# Designing a minibinder for an iron-sulfur cluster assembly accessory protein

The target is an iron-sulfur cluster assembly accessory protein from Myxococcia.

Target sequence: MPSITITGRAAKVMREQLQRRGTPQAKIRFGIRGGGCTGYSYLFEFEDKEPRDSDFVVVKDGVTVIVDPKSMRVVDGTEIDFETGIRGHGFRFNNPNVQDSCGCGESITF

Starting binder: DLLVIARREDDRLHAIARRDGRTYRFTAIRDPATDLFELRLPDGRRDYIPAANRNPAARIAAMLQ

Computed backbone of the complex, before any changes:
Amino acid sequence: MPSITITGRAAKVMREQLQRRGTPQAKIRFGIRGGGCTGYSYLFEFEDKEPRDSDFVVVKDGVTVIVDPKSMRVVDGTEIDFETGIRGHGFRFNNPNVQDSCGCGESITF
Amino acid sequence: DLLVIARREDDRLHAIARRDGRTYRFTAIRDPATDLFELRLPDGRRDYIPAANRNPAARIAAMLQ
Repeated sequence: MPSITITGRAAKVMREQLQRRGTPQAKIRFGIRGGGCTGYSYLFEFEDKEPRDSDFVVVKDGVTVIVDPKSMRVVDGTEIDFETGIRGHGFRFNNPNVQDSCGCGESITF
Repeated sequence: DLLVIARREDDRLHAIARRDGRTYRFTAIRDPATDLFELRLPDGRRDYIPAANRNPAARIAAMLQ
């Protein structure tokens, strides 16, 4: 069984963004799309559709995050966090089993 | 502080839940007569998830609260 964790502060921000969007029952899709300079870029966006049977469905503090099975092979072990302060402001995707990779792909910042 | 991960694969439902440092594992097979997944909860109760439910992780999270 794969391991995705979501911190409480990331879940809180996700919930706030869903409420601000007017869709508190929507989900968030997390995954990978191809085409980065050394590999993959993150996909992190609102999802209004129901999960497919093959999707992994992760619930933390009332927020639902959906990960497709192909993406899960890459993102397994990732912690979804939210960072504030001088170092940066936004979602962070930390995988302890992966060193820094090219970040030339884009994730949607809420 | 509850996290649930679930995936359905054919007629099987697999899930894990983490609460207070403990991990609970669920595996269920769809009953073809009822179209339900039967789960045995940590307190010994049994509960059910319809196969049509597209967010079983949320259902399991509710069962564990």

All structures and binding outcomes here are computational predictions, not measurements.

## Around target Asp53

What does p.Arg8Tyr do to the starting design? Binder Arg8, in the first strand, only grazes target Asp53 and Ser54.

Result: The substitution is predicted to strengthen binding, and this design becomes the incumbent, the best so far. Tyr8 grazes the same residues, so the contacts do not explain the gain.

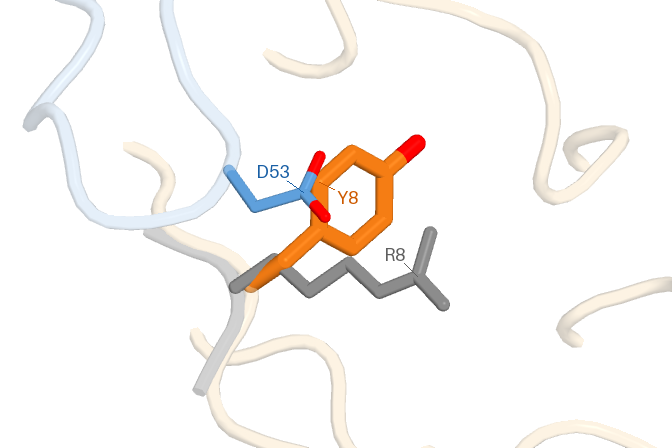
Close-up of p.Arg8Tyr near target Asp53, with the old side chain gray, the new one orange and target residues blue. The close-ups each come from a single predicted structure, whose polar contacts are dashed; some don't hold up in repeat predictions, and the text doesn't count them.

How does p.Arg54Val fare? Binder Arg54, in a loop, lies against target Glu50 and forms a salt bridge with Asp53.

Result: The calculation strongly disfavors it and finds no reliable binding arrangement. Short, uncharged valine probably cannot replace arginine's reach and charge at this acidic loop.

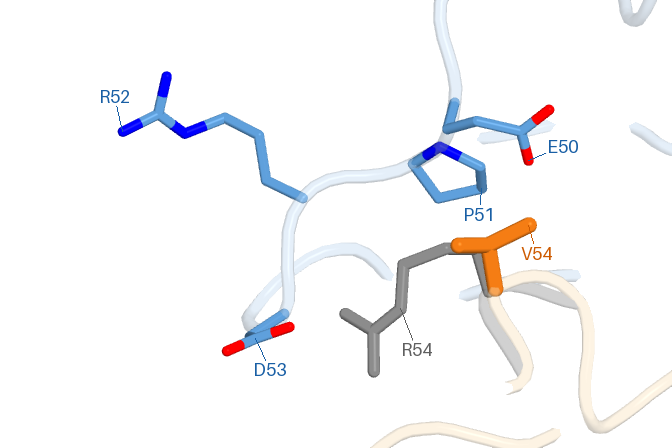
p.Arg54Val overlaid on the earlier pose, near target Glu50 and Asp53.

## The second strand

What follows from p.Ile16Leu? Binder Ile16, in the second strand, rests against target Met1.

Result: Predicted binding is essentially unchanged, and the incumbent stays. Leu16 also meets Met1, suggesting that a similarly sized hydrophobic group serves equally well.

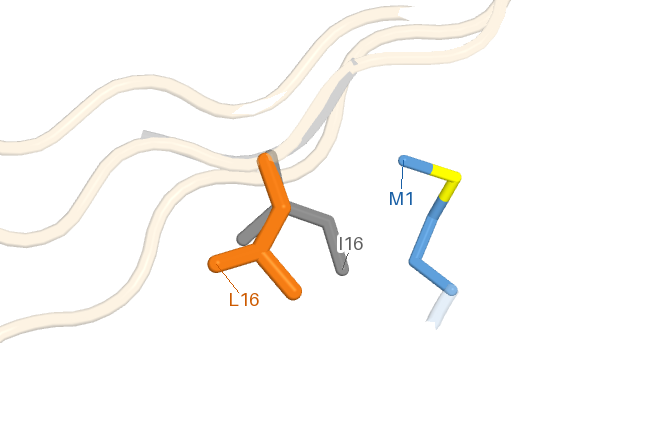
p.Ile16Leu beside target Met1.

And p.Ile16Val, at the same contact with target Met1?

Result: This design underperforms in silico, so Ile16 stays. Val16 still reaches Met1, though with one carbon fewer it may cover it less well.

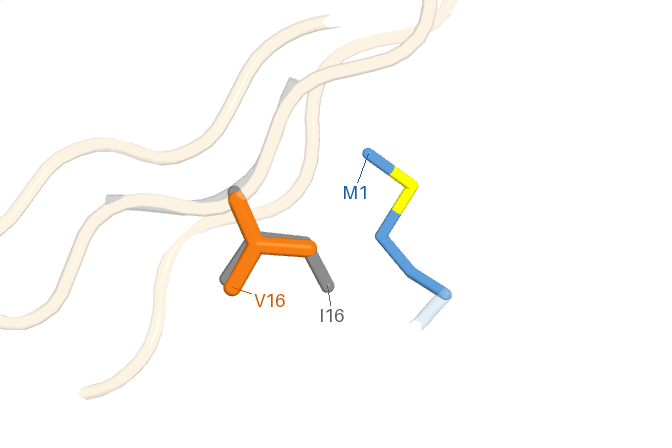
p.Ile16Val beside target Met1.

## Along the paired strands

What happens with p.Leu3Glu? Binder Leu3, in the first strand, sits against target Thr5 and Lys60.

Result: It is predicted to stabilize the complex greatly and joins Tyr8 in the new incumbent. Glu3 keeps both contacts, adds target Val58 and hydrogen-bonds to the backbone of target Ile6. Binder Ile5 also trades target Ile4 for Ser3 and Phe56. The likely benefit is a polar tip that anchors to exposed backbone, which leucine's side chain cannot do.

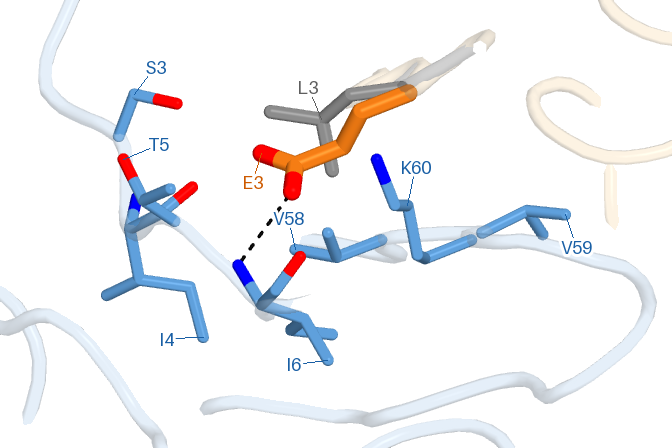
p.Leu3Glu among target Thr5, Ile6, Val58 and Lys60.

What is the effect of p.Arg7Ser? Binder Arg7 hydrogen-bonds to the backbone of target Ser54 and leans on Phe56.

Result: The design is a far poorer predicted binder and is dropped. Its placement is uncertain, plausibly because serine is too short to make both interactions.

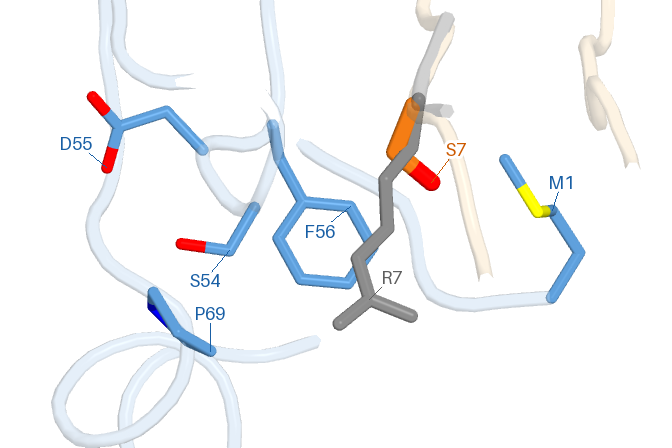
p.Arg7Ser near target Ser54 and Phe56.

How does p.Ala6Leu/p.Arg7Asn compare? Binder Ala6 pairs backbone to backbone with target Val57, while Arg7 engages target Ser54 and Phe56.

Result: The pair is strongly disfavored, with no trustworthy docking. Asparagine lacks arginine's reach and leucine may disturb the strand pairing, but this design cannot separate their effects.

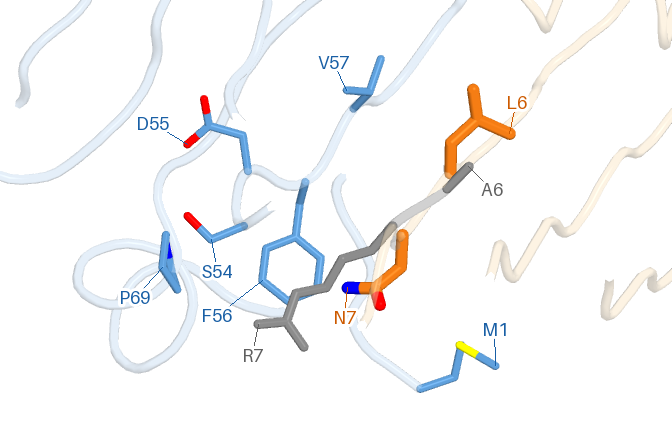
p.Ala6Leu/p.Arg7Asn near target Ser54, Phe56 and Val57.

What about p.Ala6Ser/p.His14Phe? Binder Ala6 pairs with target Val57, and His14, in the second strand, only brushes target Met1 in the incumbent.

Result: Together they are predicted to weaken binding, and neither is kept. Ser6 retains the backbone hydrogen bonding and Phe14 settles against Met1, so the contacts reveal neither the cause nor which substitution is responsible.

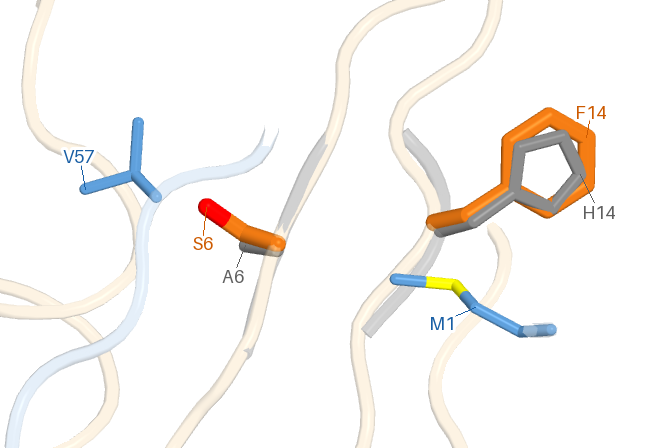
p.Ala6Ser/p.His14Phe with target Met1 and Val57.

## The helix and its neighbors

Where does p.Ala57Thr lead? Binder Ala57, in the helix, nestles against target Val57 and Val59.

Result: It underperforms badly in silico, and no dependable complex emerges. Threonine's branched, polar side chain may fit poorly in a tight hydrophobic spot, and it suits helices less well than alanine.

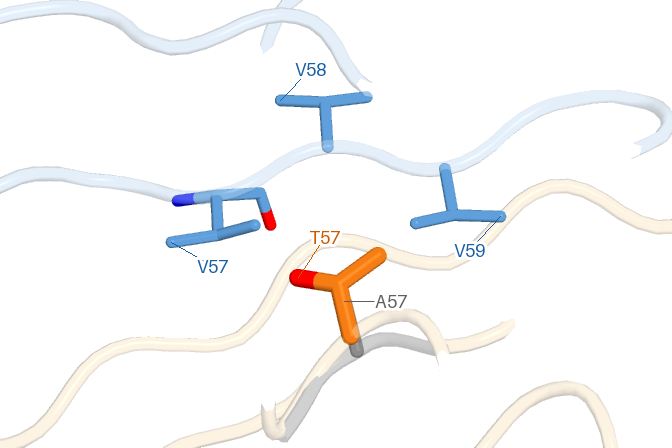
p.Ala57Thr overlaid on the earlier pose, near target Val57 and Val59.

Back on the first strand, what does p.Glu3Lys do? Binder Glu3 touches target Thr5, Val58 and Lys60 and hydrogen-bonds to the Ile6 backbone.

Result: Predicted binding weakens sharply, with no clear placement, so Glu3 stays. Lysine cannot accept a hydrogen bond with its side chain, and its charge may repel target Lys60.

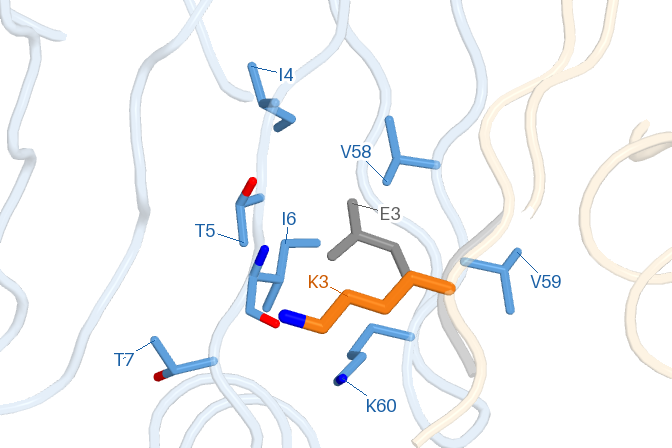
p.Glu3Lys overlaid on the earlier pose, near target Thr5, Ile6, Val58 and Lys60.

How does the helix respond to p.Ala58Gly/p.Ala61Gln? Both binder alanines make only glancing contact with target Val59.

Result: This is a much poorer predicted binder, without a reliable pose, and it is set aside. Glycine could loosen the helix and glutamine could crowd the interface, but neither is tested alone.

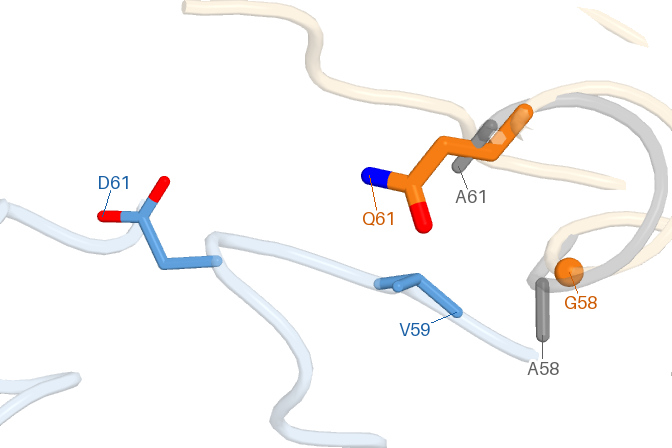
p.Ala58Gly/p.Ala61Gln near target Val59 and Asp61.

What comes of p.Arg54Trp in the nearby loop? Binder Arg54 contacts target Glu50 and pairs its charge with Asp53.

Result: The calculation heavily disfavors the design and cannot place it with confidence. Large tryptophan and small valine both lose, suggesting that the positive charge matters more than bulk.

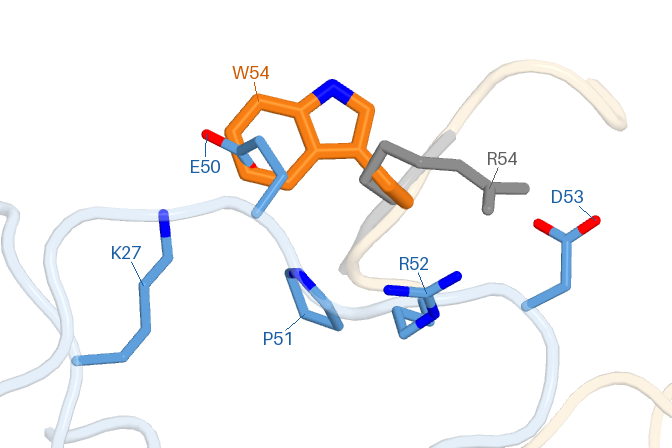
p.Arg54Trp overlaid on the earlier pose, near target Glu50 and Asp53.

How does p.Ala6Leu behave alone? Binder Ala6 shares backbone hydrogen bonding with target Val57.

Result: It is predicted to destabilize the complex severely, leaving no convincing arrangement. Leucine is therefore enough for a large loss even with Arg7 intact, perhaps because it fits awkwardly beside the paired strands.

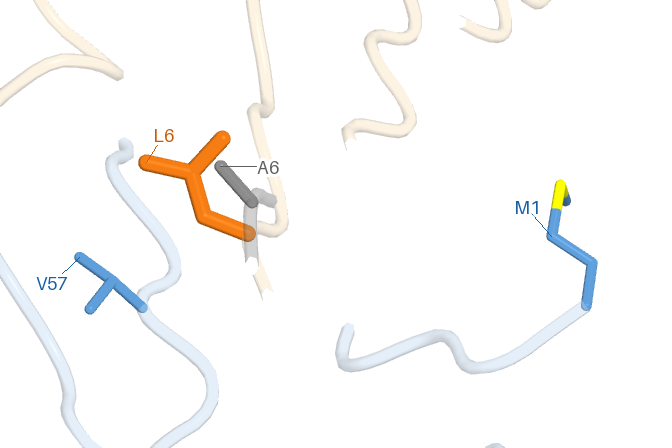
p.Ala6Leu near target Met1 and Val57.

What does p.Ala57Asp bring? The methyl group of binder Ala57 faces target Val57 and Val59.

Result: The design falls far behind the incumbent in silico. The binder adopts a different pose, in which Asp57 has no consistent target partner. Burying a charge against the valines is probably costly; like threonine, aspartate is larger and more polar than alanine.

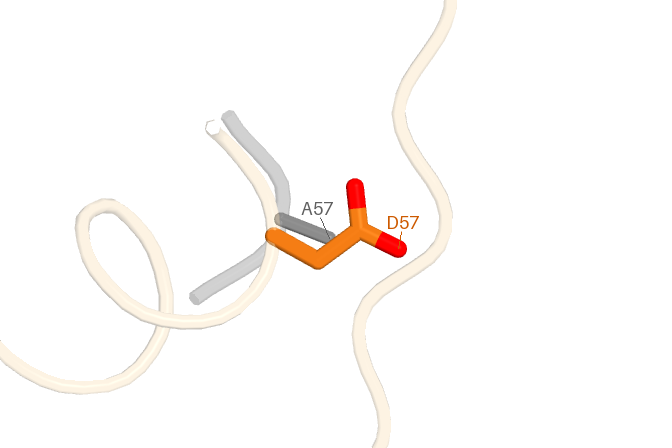
p.Ala57Asp with the old binder overlaid on the new pose and no target residue near enough to draw.

## Across the binder's sheet

What happens with p.Ala6Tyr, where binder Ala6 pairs with the target Val57 backbone?

Result: It is a poorer predicted binder, so Ala6 stays. Tyr6 keeps the pairing and adds side-chain contact with Val57. However, binder Arg54 loses its contact with target Glu50, binder Asn55 its hydrogen bond to target Thr64, and binder Ala57 its contact with target Val57. The ring may displace the loop and helix, although size alone cannot explain why smaller leucine fares worse.

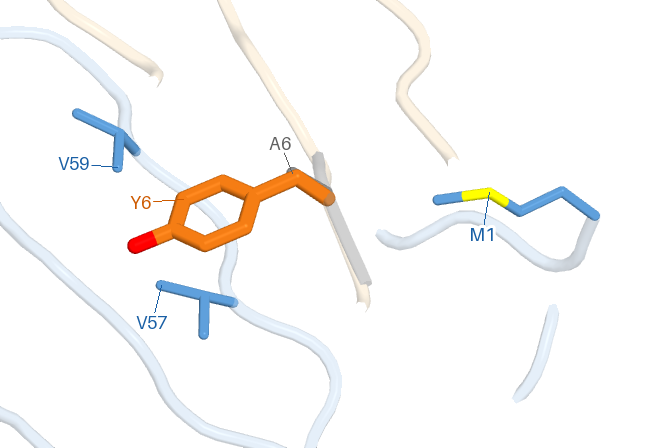
p.Ala6Tyr near target Met1, Val57 and Val59.

How does p.Arg7Pro/p.Tyr8Phe turn out? Binder Arg7 engages target Ser54 and Phe56, and Tyr8 skims target Asp53 and Ser54.

Result: The calculation strongly disfavors this pair, which is discarded. The pose changes, and neither new residue keeps a stable target contact. Proline removes arginine's interactions and tends to disrupt strands, but its effect is not separated from that of Phe8.

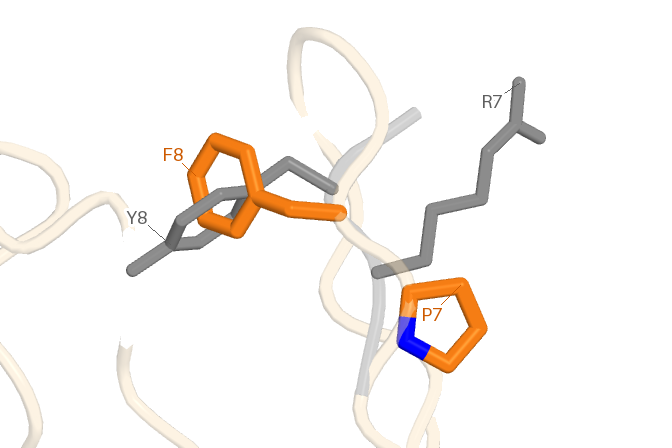
p.Arg7Pro/p.Tyr8Phe with the old binder overlaid on the new pose and no target residue near enough to draw.

What does p.Glu3Gln/p.Ile16Val do? Binder Glu3 hydrogen-bonds to the target Ile6 backbone and touches Thr5, Val58 and Lys60, while binder Ile16 meets target Met1.

Result: The design outperforms the incumbent in silico, and both substitutions carry forward. Gln3 hydrogen-bonds to the backbones of target Ile4 and Ile6 and stays against Val58 and Lys60; Val16 still meets Met1. An amide can both donate and accept hydrogen bonds, which may suit this backbone. Val16 alone underperformed in an earlier background, but Gln3 is not tested alone, so the gain belongs to the pair.

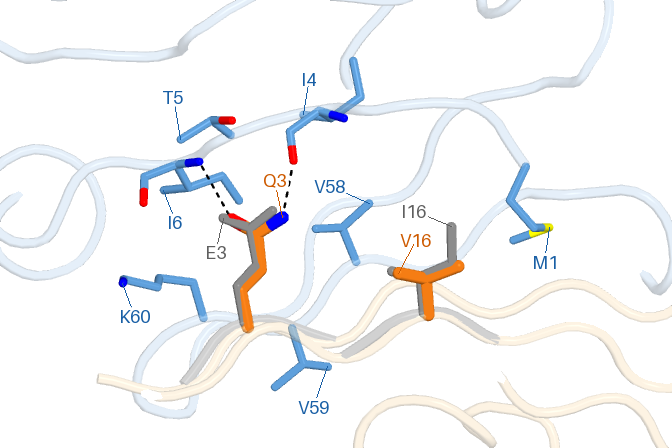
p.Glu3Gln/p.Ile16Val with target Met1, Ile4, Ile6, Val58 and Lys60.

How does p.Gln3Met compare? Binder Gln3 bonds to the backbones of target Ile4 and Ile6 and lies along Val58 and Lys60.

Result: Binding is predicted to be much weaker, and Gln3 stays. Met3 touches target Ile4, Thr5, Val58 and Lys60 but loses the hydrogen bonds. As with leucine, hydrophobic contact seems a poor replacement for polar anchoring.

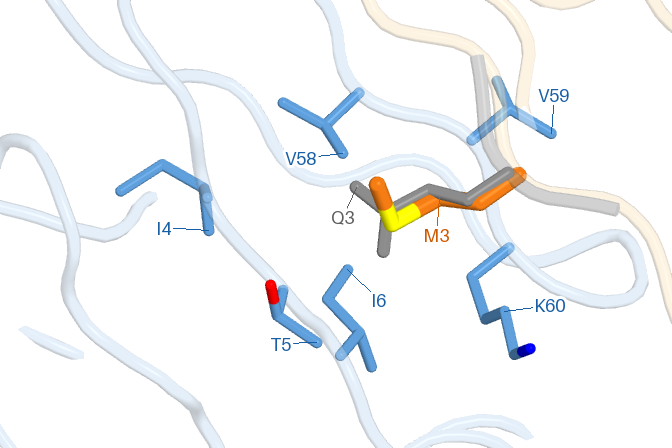
p.Gln3Met among target Ile4, Thr5, Ile6, Val58 and Lys60.

What follows from p.Val4Leu? Binder Val4 pairs backbone to backbone with target Val59.

Result: The calculation strongly disfavors it, and Val4 stays. Leu4 preserves the pairing, so the contacts leave the loss unexplained; valine's greater preference for strands may contribute.

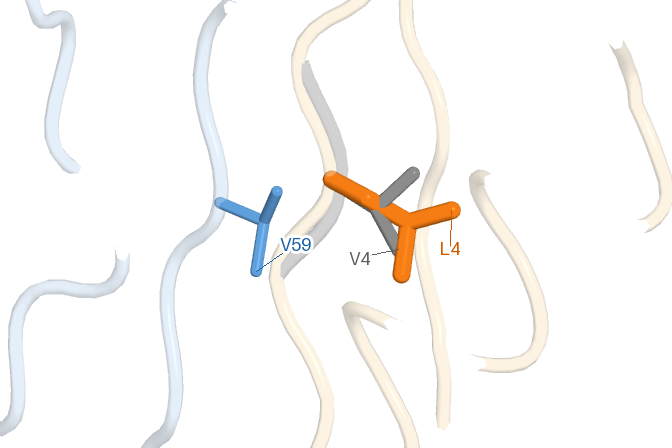
p.Val4Leu beside target Val59.

## What the target wants

The best design carries p.Leu3Gln/p.Arg8Tyr/p.Ile16Val. It is a far better predicted binder than the starting design, with a confidently modelled interface.

Final binder: DLQVIARYEDDRLHAVARRDGRTYRFTAIRDPATDLFELRLPDGRRDYIPAANRNPAARIAAMLQ

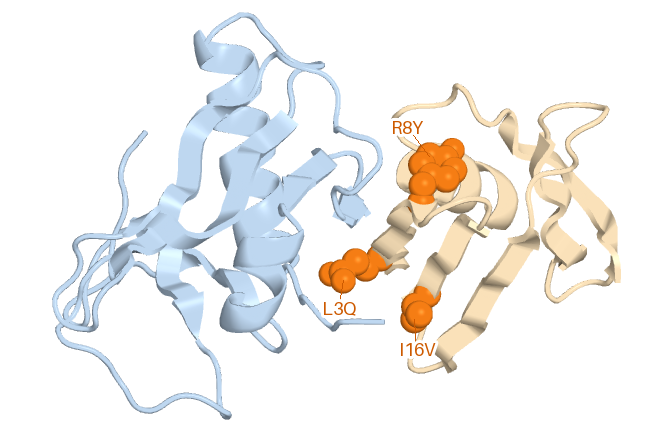
The final complex, with the target pale blue, the binder pale orange and side chains that differ from the start as orange spheres.

The predictions favor a binder strand paired with the target's, with binder Val4 opposite target Val59 and binder Ala6 opposite target Val57. Between them, binder Ile5 contacts target Met1, Phe56 and Val58. Binder position 3 does best with a polar side chain that hydrogen-bonds to the target backbone, as glutamate and glutamine do.

Arginine is favored at binder position 7, for target Ser54 and Phe56, and at position 54, for target Glu50 and Asp53. Binder position 57 prefers small, nonpolar alanine against the target valines. A hydrophobic residue at binder position 16 covers target Met1, and tyrosine outperforms arginine at position 8 for unclear reasons. Binder Asp1 forms a salt bridge with target Lys60 and binder Asn55 a hydrogen bond with target Thr64, though neither is varied.

The calculations argue against lysine or purely hydrophobic side chains at binder position 3, leucine at 4, larger residues at 6 or 57, and replacing Arg7 or Arg54.